The starting design was a nanobody set against the Gnk2-homologous domain of putative cysteine-rich repeat secretory protein 20 from Arabidopsis thaliana. Its CDR2 loop leaned on a target helix, while CDR3 lay along a strand. Every structure and binding outcome here was computed, and none was measured.

Target sequence: YLQHKCIVSEGKYQPGSVYEKNLNIIIRASSAGDFRSGFDLVFRGKGSNFVTLMYQCRGDSYWSRCRSCYTTALSALRKRCSRNKGGIIWYDQCLMEISSIRN

Starting nanobody: QVQLQESGGGLVQAGGSLRLSCTTSGFTISLYTLSWFRQAPGEEREFVGAILSGSGFTDYADSVKGRFTISRDNAKNTFYLQMNSLKTEDTAVYYCAKGDGFGYYLDSDGLDYWGQGTQVTVSS

This is the structural model for those sequences.
Amino acid sequence: YLQHKCIVSEGKYQPGSVYEKNLNIIIRASSAGDFRSGFDLVFRGKGSNFVTLMYQCRGDSYWSRCRSCYTTALSALRKRCSRNKGGIIWYDQCLMEISSIRN
Amino acid sequence: QVQLQESGGGLVQAGGSLRLSCTTSGFTISLYTLSWFRQAPGEEREFVGAILSGSGFTDYADSVKGRFTISRDNAKNTFYLQMNSLKTEDTAVYYCAKGDGFGYYLDSDGLDYWGQGTQVTVSS
Repeated sequence: YLQHKCIVSEGKYQPGSVYEKNLNIIIRASSAGDFRSGFDLVFRGKGSNFVTLMYQCRGDSYWSRCRSCYTTALSALRKRCSRNKGGIIWYDQCLMEISSIRN
Repeated sequence: QVQLQESGGGLVQAGGSLRLSCTTSGFTISLYTLSWFRQAPGEEREFVGAILSGSGFTDYADSVKGRFTISRDNAKNTFYLQMNSLKTEDTAVYYCAKGDGFGYYLDSDGLDYWGQGTQVTVSS
């Protein structure tokens, strides 16, 4: 663990909301990968219910280490930035961002 | 050179089934997220479902979940929409689409390549 930032300006989502449903779906979608590329960007929703998840592993991180970092980063980001629409967390082996901002 | 072409549309009675095909060329379909959208007269294009690159994870609009299934056949460069238990509200022109990278959208703005569409009409 290096650092995290909760993006307060993006606000919070309500439990049981469409936003939370979209978040859970993109978490399942990104978790289903094999992590060999070391990068993924998944998004779902429209308007106020748009949500993205991005992760990037180090280039020297082989897929099982990347998966372990992803799992750790996701759990920590959800705890540290509980119900925040946006947050970023950095580990030595990877980074993860969850955001409501369309790029 | 990227091309998508829908086929398999037609007239079907409510409760019936139909399988749409999207034949593609100019790309490797397993490397991209592929989506189905539909458009009724006077409406914007509506997300139906998607199949993600690599993993083959599928996602569906709530209105079609449990009734529609997306699959792909990499050897034939084709992906499919199997539509079961059809309702009159499923009447629309159905489009297949390809994005330029990872991820999928619920709206049409992020999709670069589209087929010409195939009409599906569900009669009561």

Numbering runs sequentially along each chain, with no antibody scheme. In CDR2, S55 and F57 covered the target's helix between I25 and A32, and D59 formed a salt bridge with target R44. CDR3 residues 102 to 106 followed the target from F39 to G45, and framework D62 paired with target K21.

## Step 1: G99P, G103A, Y104K and D107N

Before these CDR3 swaps, G99 had no lasting contact, G103 shared a backbone hydrogen bond with target L41, Y104 rested on target R44, and D107 paired with target R102. With the swaps together, predicted binding improved, and this became the working design.

The pose shifted. K104 formed a salt bridge with target D40, lay against target V42 and bonded backbone to backbone with target F43. A103 also touched that phenylalanine, N107 made a backbone bond to target G45, and P99 stayed off the interface. The new charge pair and backbone pairing plausibly helped, though no single swap can take the credit.

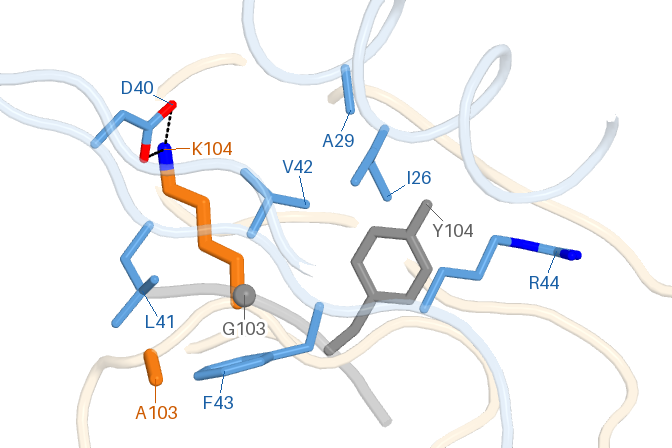
Y104K and G103A near target D40, L41, V42 and F43, with old side chains in gray, new ones in orange and target residues in blue. The close-ups each come from a single predicted structure, whose polar contacts are dashed; the text goes by what most predictions agree on, which may be fewer bonds.

## Step 2: L31G

L31, in CDR1, had no regular contact with the target. For the binder carrying L31G, modelled association was on par with the working design, which stayed unchanged.

Glycine found no partner either. Some contacts rearranged elsewhere, but the leucine side chain apparently contributed little.

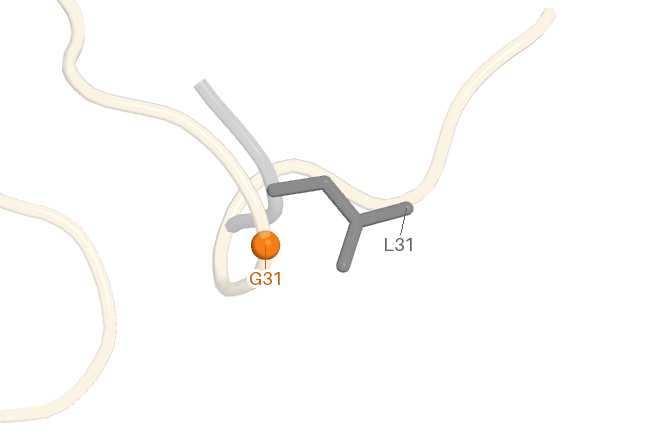
L31G, with no target residue near enough to draw.

## Step 3: K104F

K104 lay across target D40 and V42, pairing its charge with the aspartate. Placed in the working design, K104F appeared strongly unfavorable to predicted binding and was dropped.

The binder could no longer be placed reliably. Phenylalanine offers a hydrophobic surface but no positive charge, which suggests that the salt bridge mattered in this pose.

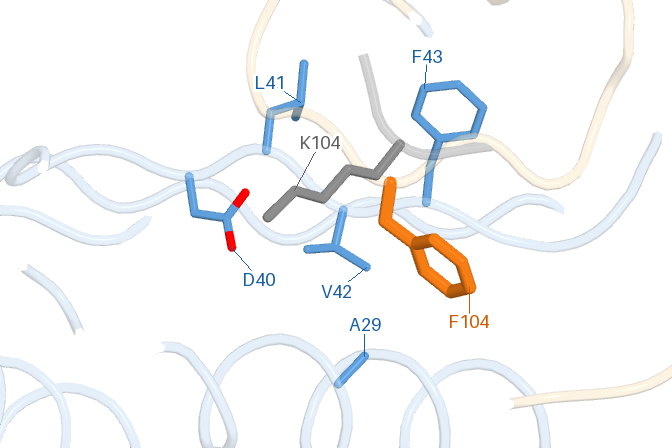
K104F beside target D40, L41 and V42.

## Step 4: K104R, N107D, S108H and D109P

Here K104 held its salt bridge and N107 its backbone bond to target G45, while S108 and D109 only grazed the area around target K46 and R102. The variant underperformed the working design in predicted binding and was set aside.

R104 kept the bridge to target D40, D107 gained one to target R44, and H108 hydrogen-bonded to target R102. P109 had no stable contact. Meanwhile, A103 left target F43 and L106 lost its backbone bond to target G45, so the new polar contacts may have come at the cost of the loop's fit.

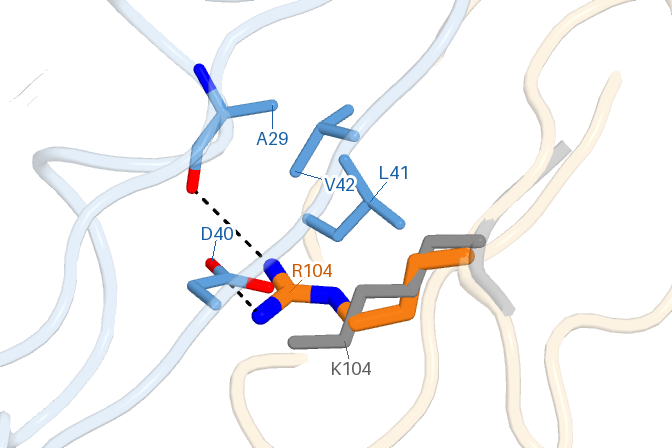
K104R with target A29, D40, L41 and V42.

## Step 5: L111E

L111, late in CDR3, made no persistent contact with the target. With L111E, computed binding improved, and the swap joined the working design.

E111 had no steady partner either, but A103 now reached target L41, and S108 settled against target F43 and R44. Glutamate may have helped indirectly by influencing the loop's shape; the contacts do not show how.

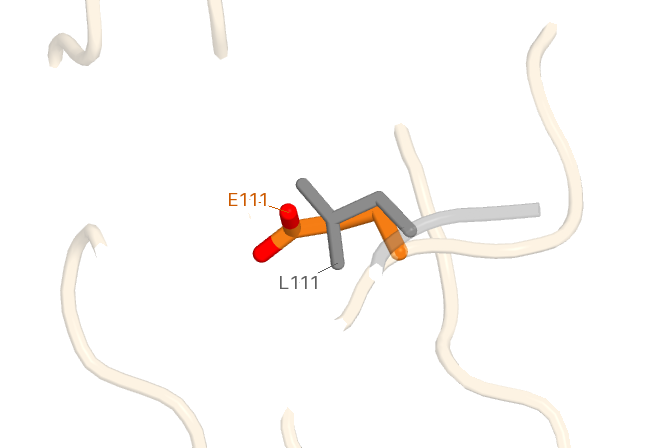
L111E, with no target residue within drawing distance.

## Step 6: F102R, A103G, K104Y and N107D

Binder F102 had no stable contact by now. A103 touched target L41 and F43, K104 paired with target D40, and N107 bonded to target G45. With these swaps, predicted association was heavily disfavored relative to the working design, which was kept.

No dependable binding arrangement emerged. Positions 103, 104 and 107 had returned to their starting residues, and an aromatic ring again displaced the lysine. That loss is a likely contributor, although the other swaps could share the blame.

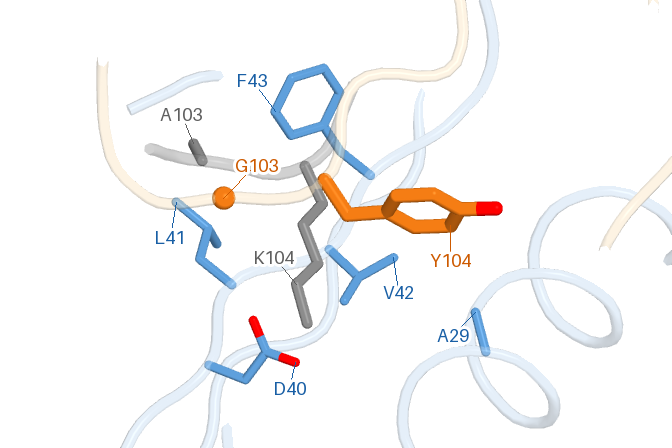
K104Y and A103G near target D40 through F43.

## Step 7: L106D

L106 rested against target R44, its backbone bonded to target F43 and G45. In the prediction, L106D seemed highly unfavorable to binding, so leucine stayed.

Aspartate might look like a natural partner for arginine, yet the complex had no trustworthy pose. A short, charged side chain was probably a poor substitute for a nonpolar one that could shelter the backbone pairing from water.

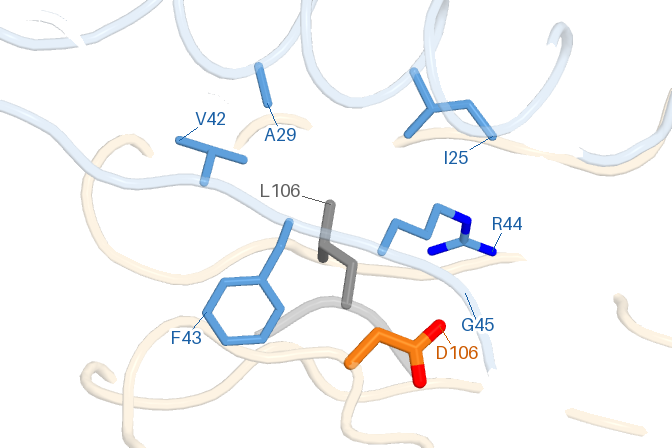
L106D among target I25, V42, F43, R44 and G45.

## Step 8: S108N

S108 nestled against target F43, R44 and F50, with a backbone hydrogen bond to target R102. The binder carrying S108N fell short of the working design in modelled binding and was not kept.

N108 bonded to the backbone of target G45 instead, and A103 and K104 lost some of their hold on the strand. The larger side chain may not have fitted where serine sat.

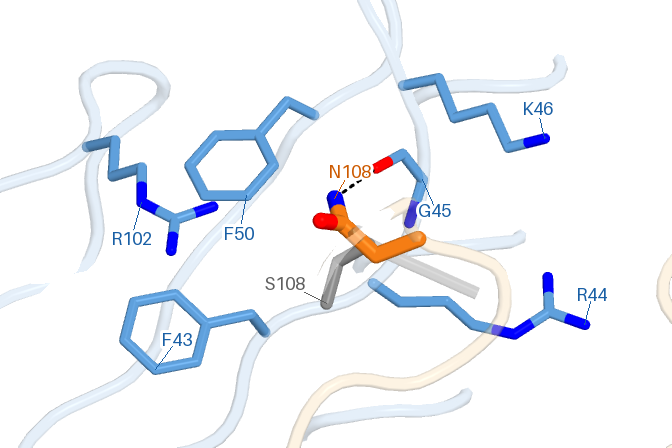
S108N near target F43, G45, F50 and R102.

## Step 9: A103I, K104H, N107E and S108Y

A103 and K104 gripped the target strand, N107 bonded to target G45, and S108 sat by target F43 and F50. With all these replaced, predicted binding suffered badly, and the working design stood.

Many contacts remained. I103 touched target L41 and F43, E107 paired with target R44, and Y108 met target F50 and R102. However, H104 offered target D40 a hydrogen bond in place of the salt bridge, position 107 lost its backbone bond, and CDR2 lost touch with target A32. Any of these could have contributed.

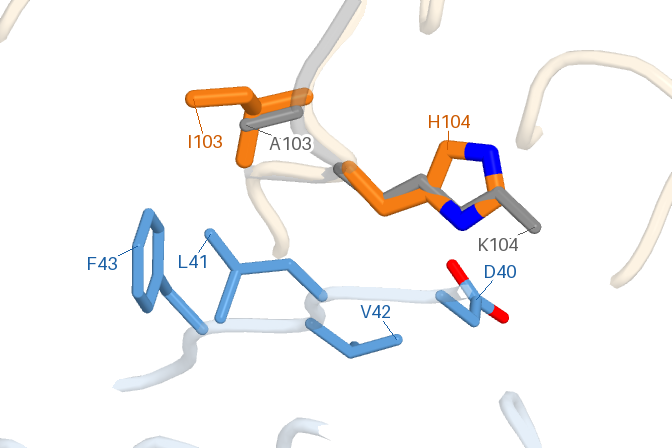
K104H and A103I against target D40, L41, V42 and F43.

## Step 10: N107R

N107 engaged the target through its backbone, at G45. For the binder carrying N107R, computed association was strongly disfavored, and asparagine was retained.

The predicted placement was too uncertain to read contacts from. Arginine's length, or its charge near target R44, K46 and R102, may have been the problem.

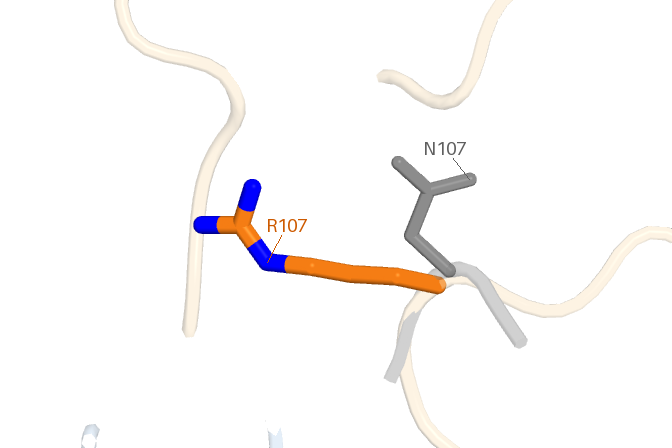
N107R, with the old binder laid onto the new pose and no target residue close enough to draw.

## Step 11: N107Q

This swap kept the amide of N107, the backbone partner of target G45, and lengthened the side chain by one carbon. N107Q appeared very unfavorable to predicted binding and was discarded.

Q107 preserved the backbone bond and touched target R44, but S108 slipped off target F43 and CDR2 shifted on the helix. Asparagine may support a particular loop shape, though these modest changes do not explain so large a drop.

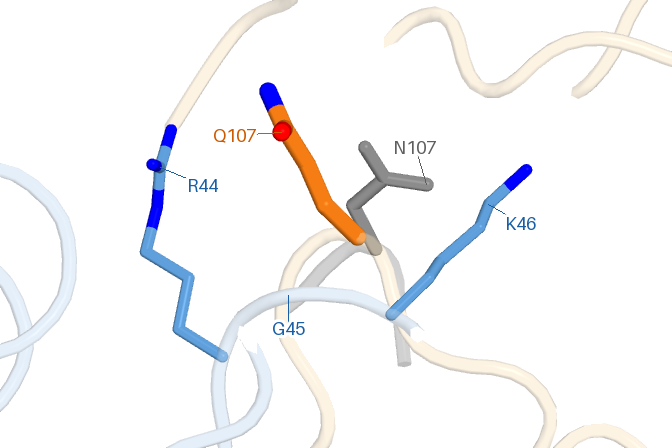
N107Q beside target R44, G45 and K46.

## Step 12: S108H

S108, tucked against target F43, R44 and F50, was this time the only residue changed, becoming histidine. The variant trailed the working design in predicted binding, so serine remained.

H108 merely brushed target G45 and K46, while CDR2 lost target A32 and A103 lost target L41. As with asparagine, a larger residue seemed unable to take serine's place.

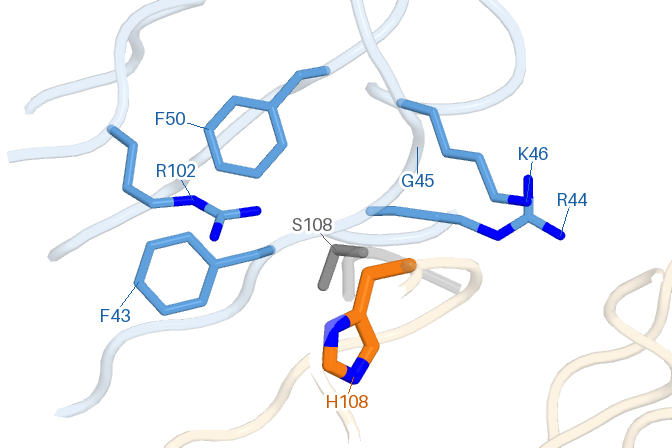
S108H near target F43, G45, K46 and F50.

## Step 13: F57A, K104S, Y105D and N107Q

F57 covered target R28, A29 and A32, K104 paired with target D40, Y105 lay on target F43, and N107 bonded to target G45. After these swaps, modelled binding suffered severely, and none was carried forward.

No convincing pose was found. N107Q had already been costly alone, and removing aromatic surfaces and the lysine's charge probably added to the damage.

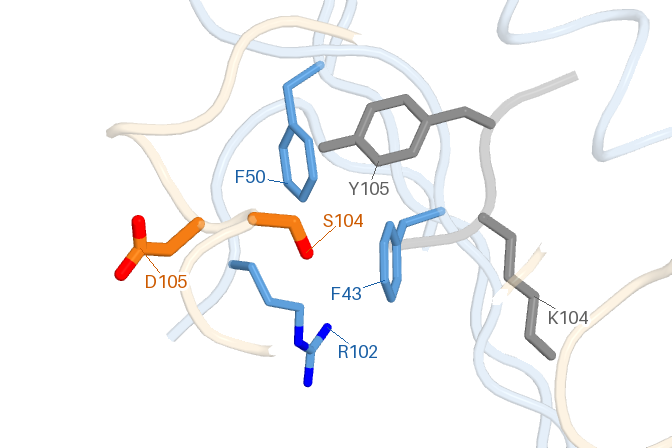
K104S and Y105D with target F43, F50 and R102, the old binder laid onto the new pose.

## Step 14: L52V

L52, in CDR2, touched A29 on the target helix. With L52V, predicted association was favored over the working design, and the swap was kept.

V52 made no lasting target contact, and no other contacts changed. A smaller side chain might let CDR2 sit more comfortably, but the contacts leave the gain unexplained.

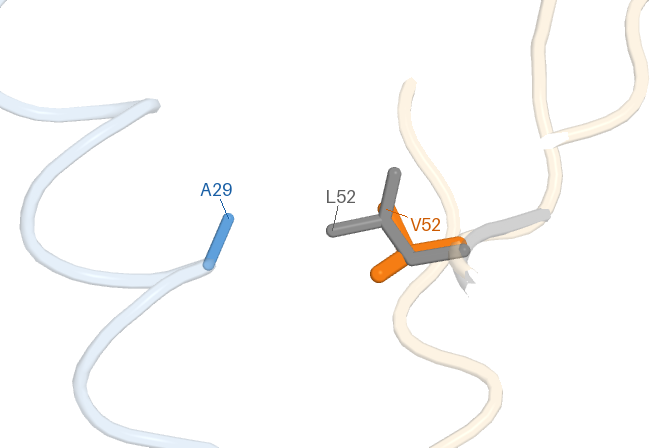
L52V beside target A29.

## The final design

The best design combined L52V, G99P, G103A, Y104K, D107N and L111E. Its predicted binding was far better than the start's, and its interface was modelled with confidence.

Final sequence: QVQLQESGGGLVQAGGSLRLSCTTSGFTISLYTLSWFRQAPGEEREFVGAIVSGSGFTDYADSVKGRFTISRDNAKNTFYLQMNSLKTEDTAVYYCAKPDGFAKYLNSDGEDYWGQGTQVTVSS

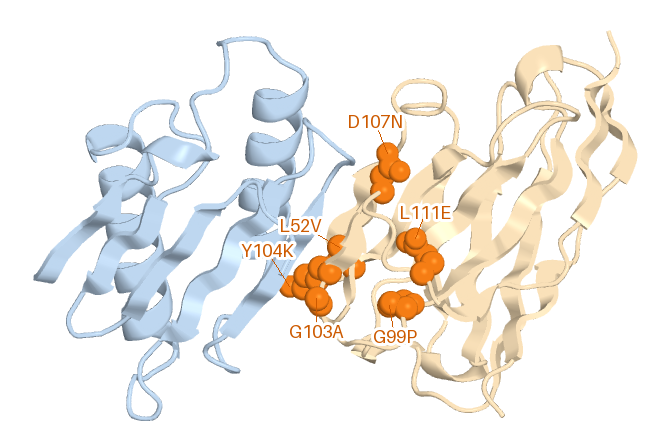
The whole final complex, with the target in pale blue, the binder in pale orange and side chains that differ from the start as orange spheres.

## What this target wants

The predictions favored a CDR3 whose backbone paired with target L41, F43 and G45 through binder positions 104, 106 and 107. The preferred side chains there were lysine at 104 to meet target D40, nonpolar leucine at 106 and asparagine at 107. Around them, A103 and aromatic Y105 covered target F43, and a small serine fitted best at 108.

On the helix, the favored design kept aromatic F57 and small S55, with valine preferred to leucine at 52. Acidic binder residues D59, D62 and D109 met target R44, K21 and K46, respectively, although none was tested alone. Away from the interface, glutamate was favored over leucine at 111.

The predictions argued against an aromatic ring at 104, aspartate at 106, longer side chains at 107 and added bulk at 108, even where a replacement offered a new contact of its own.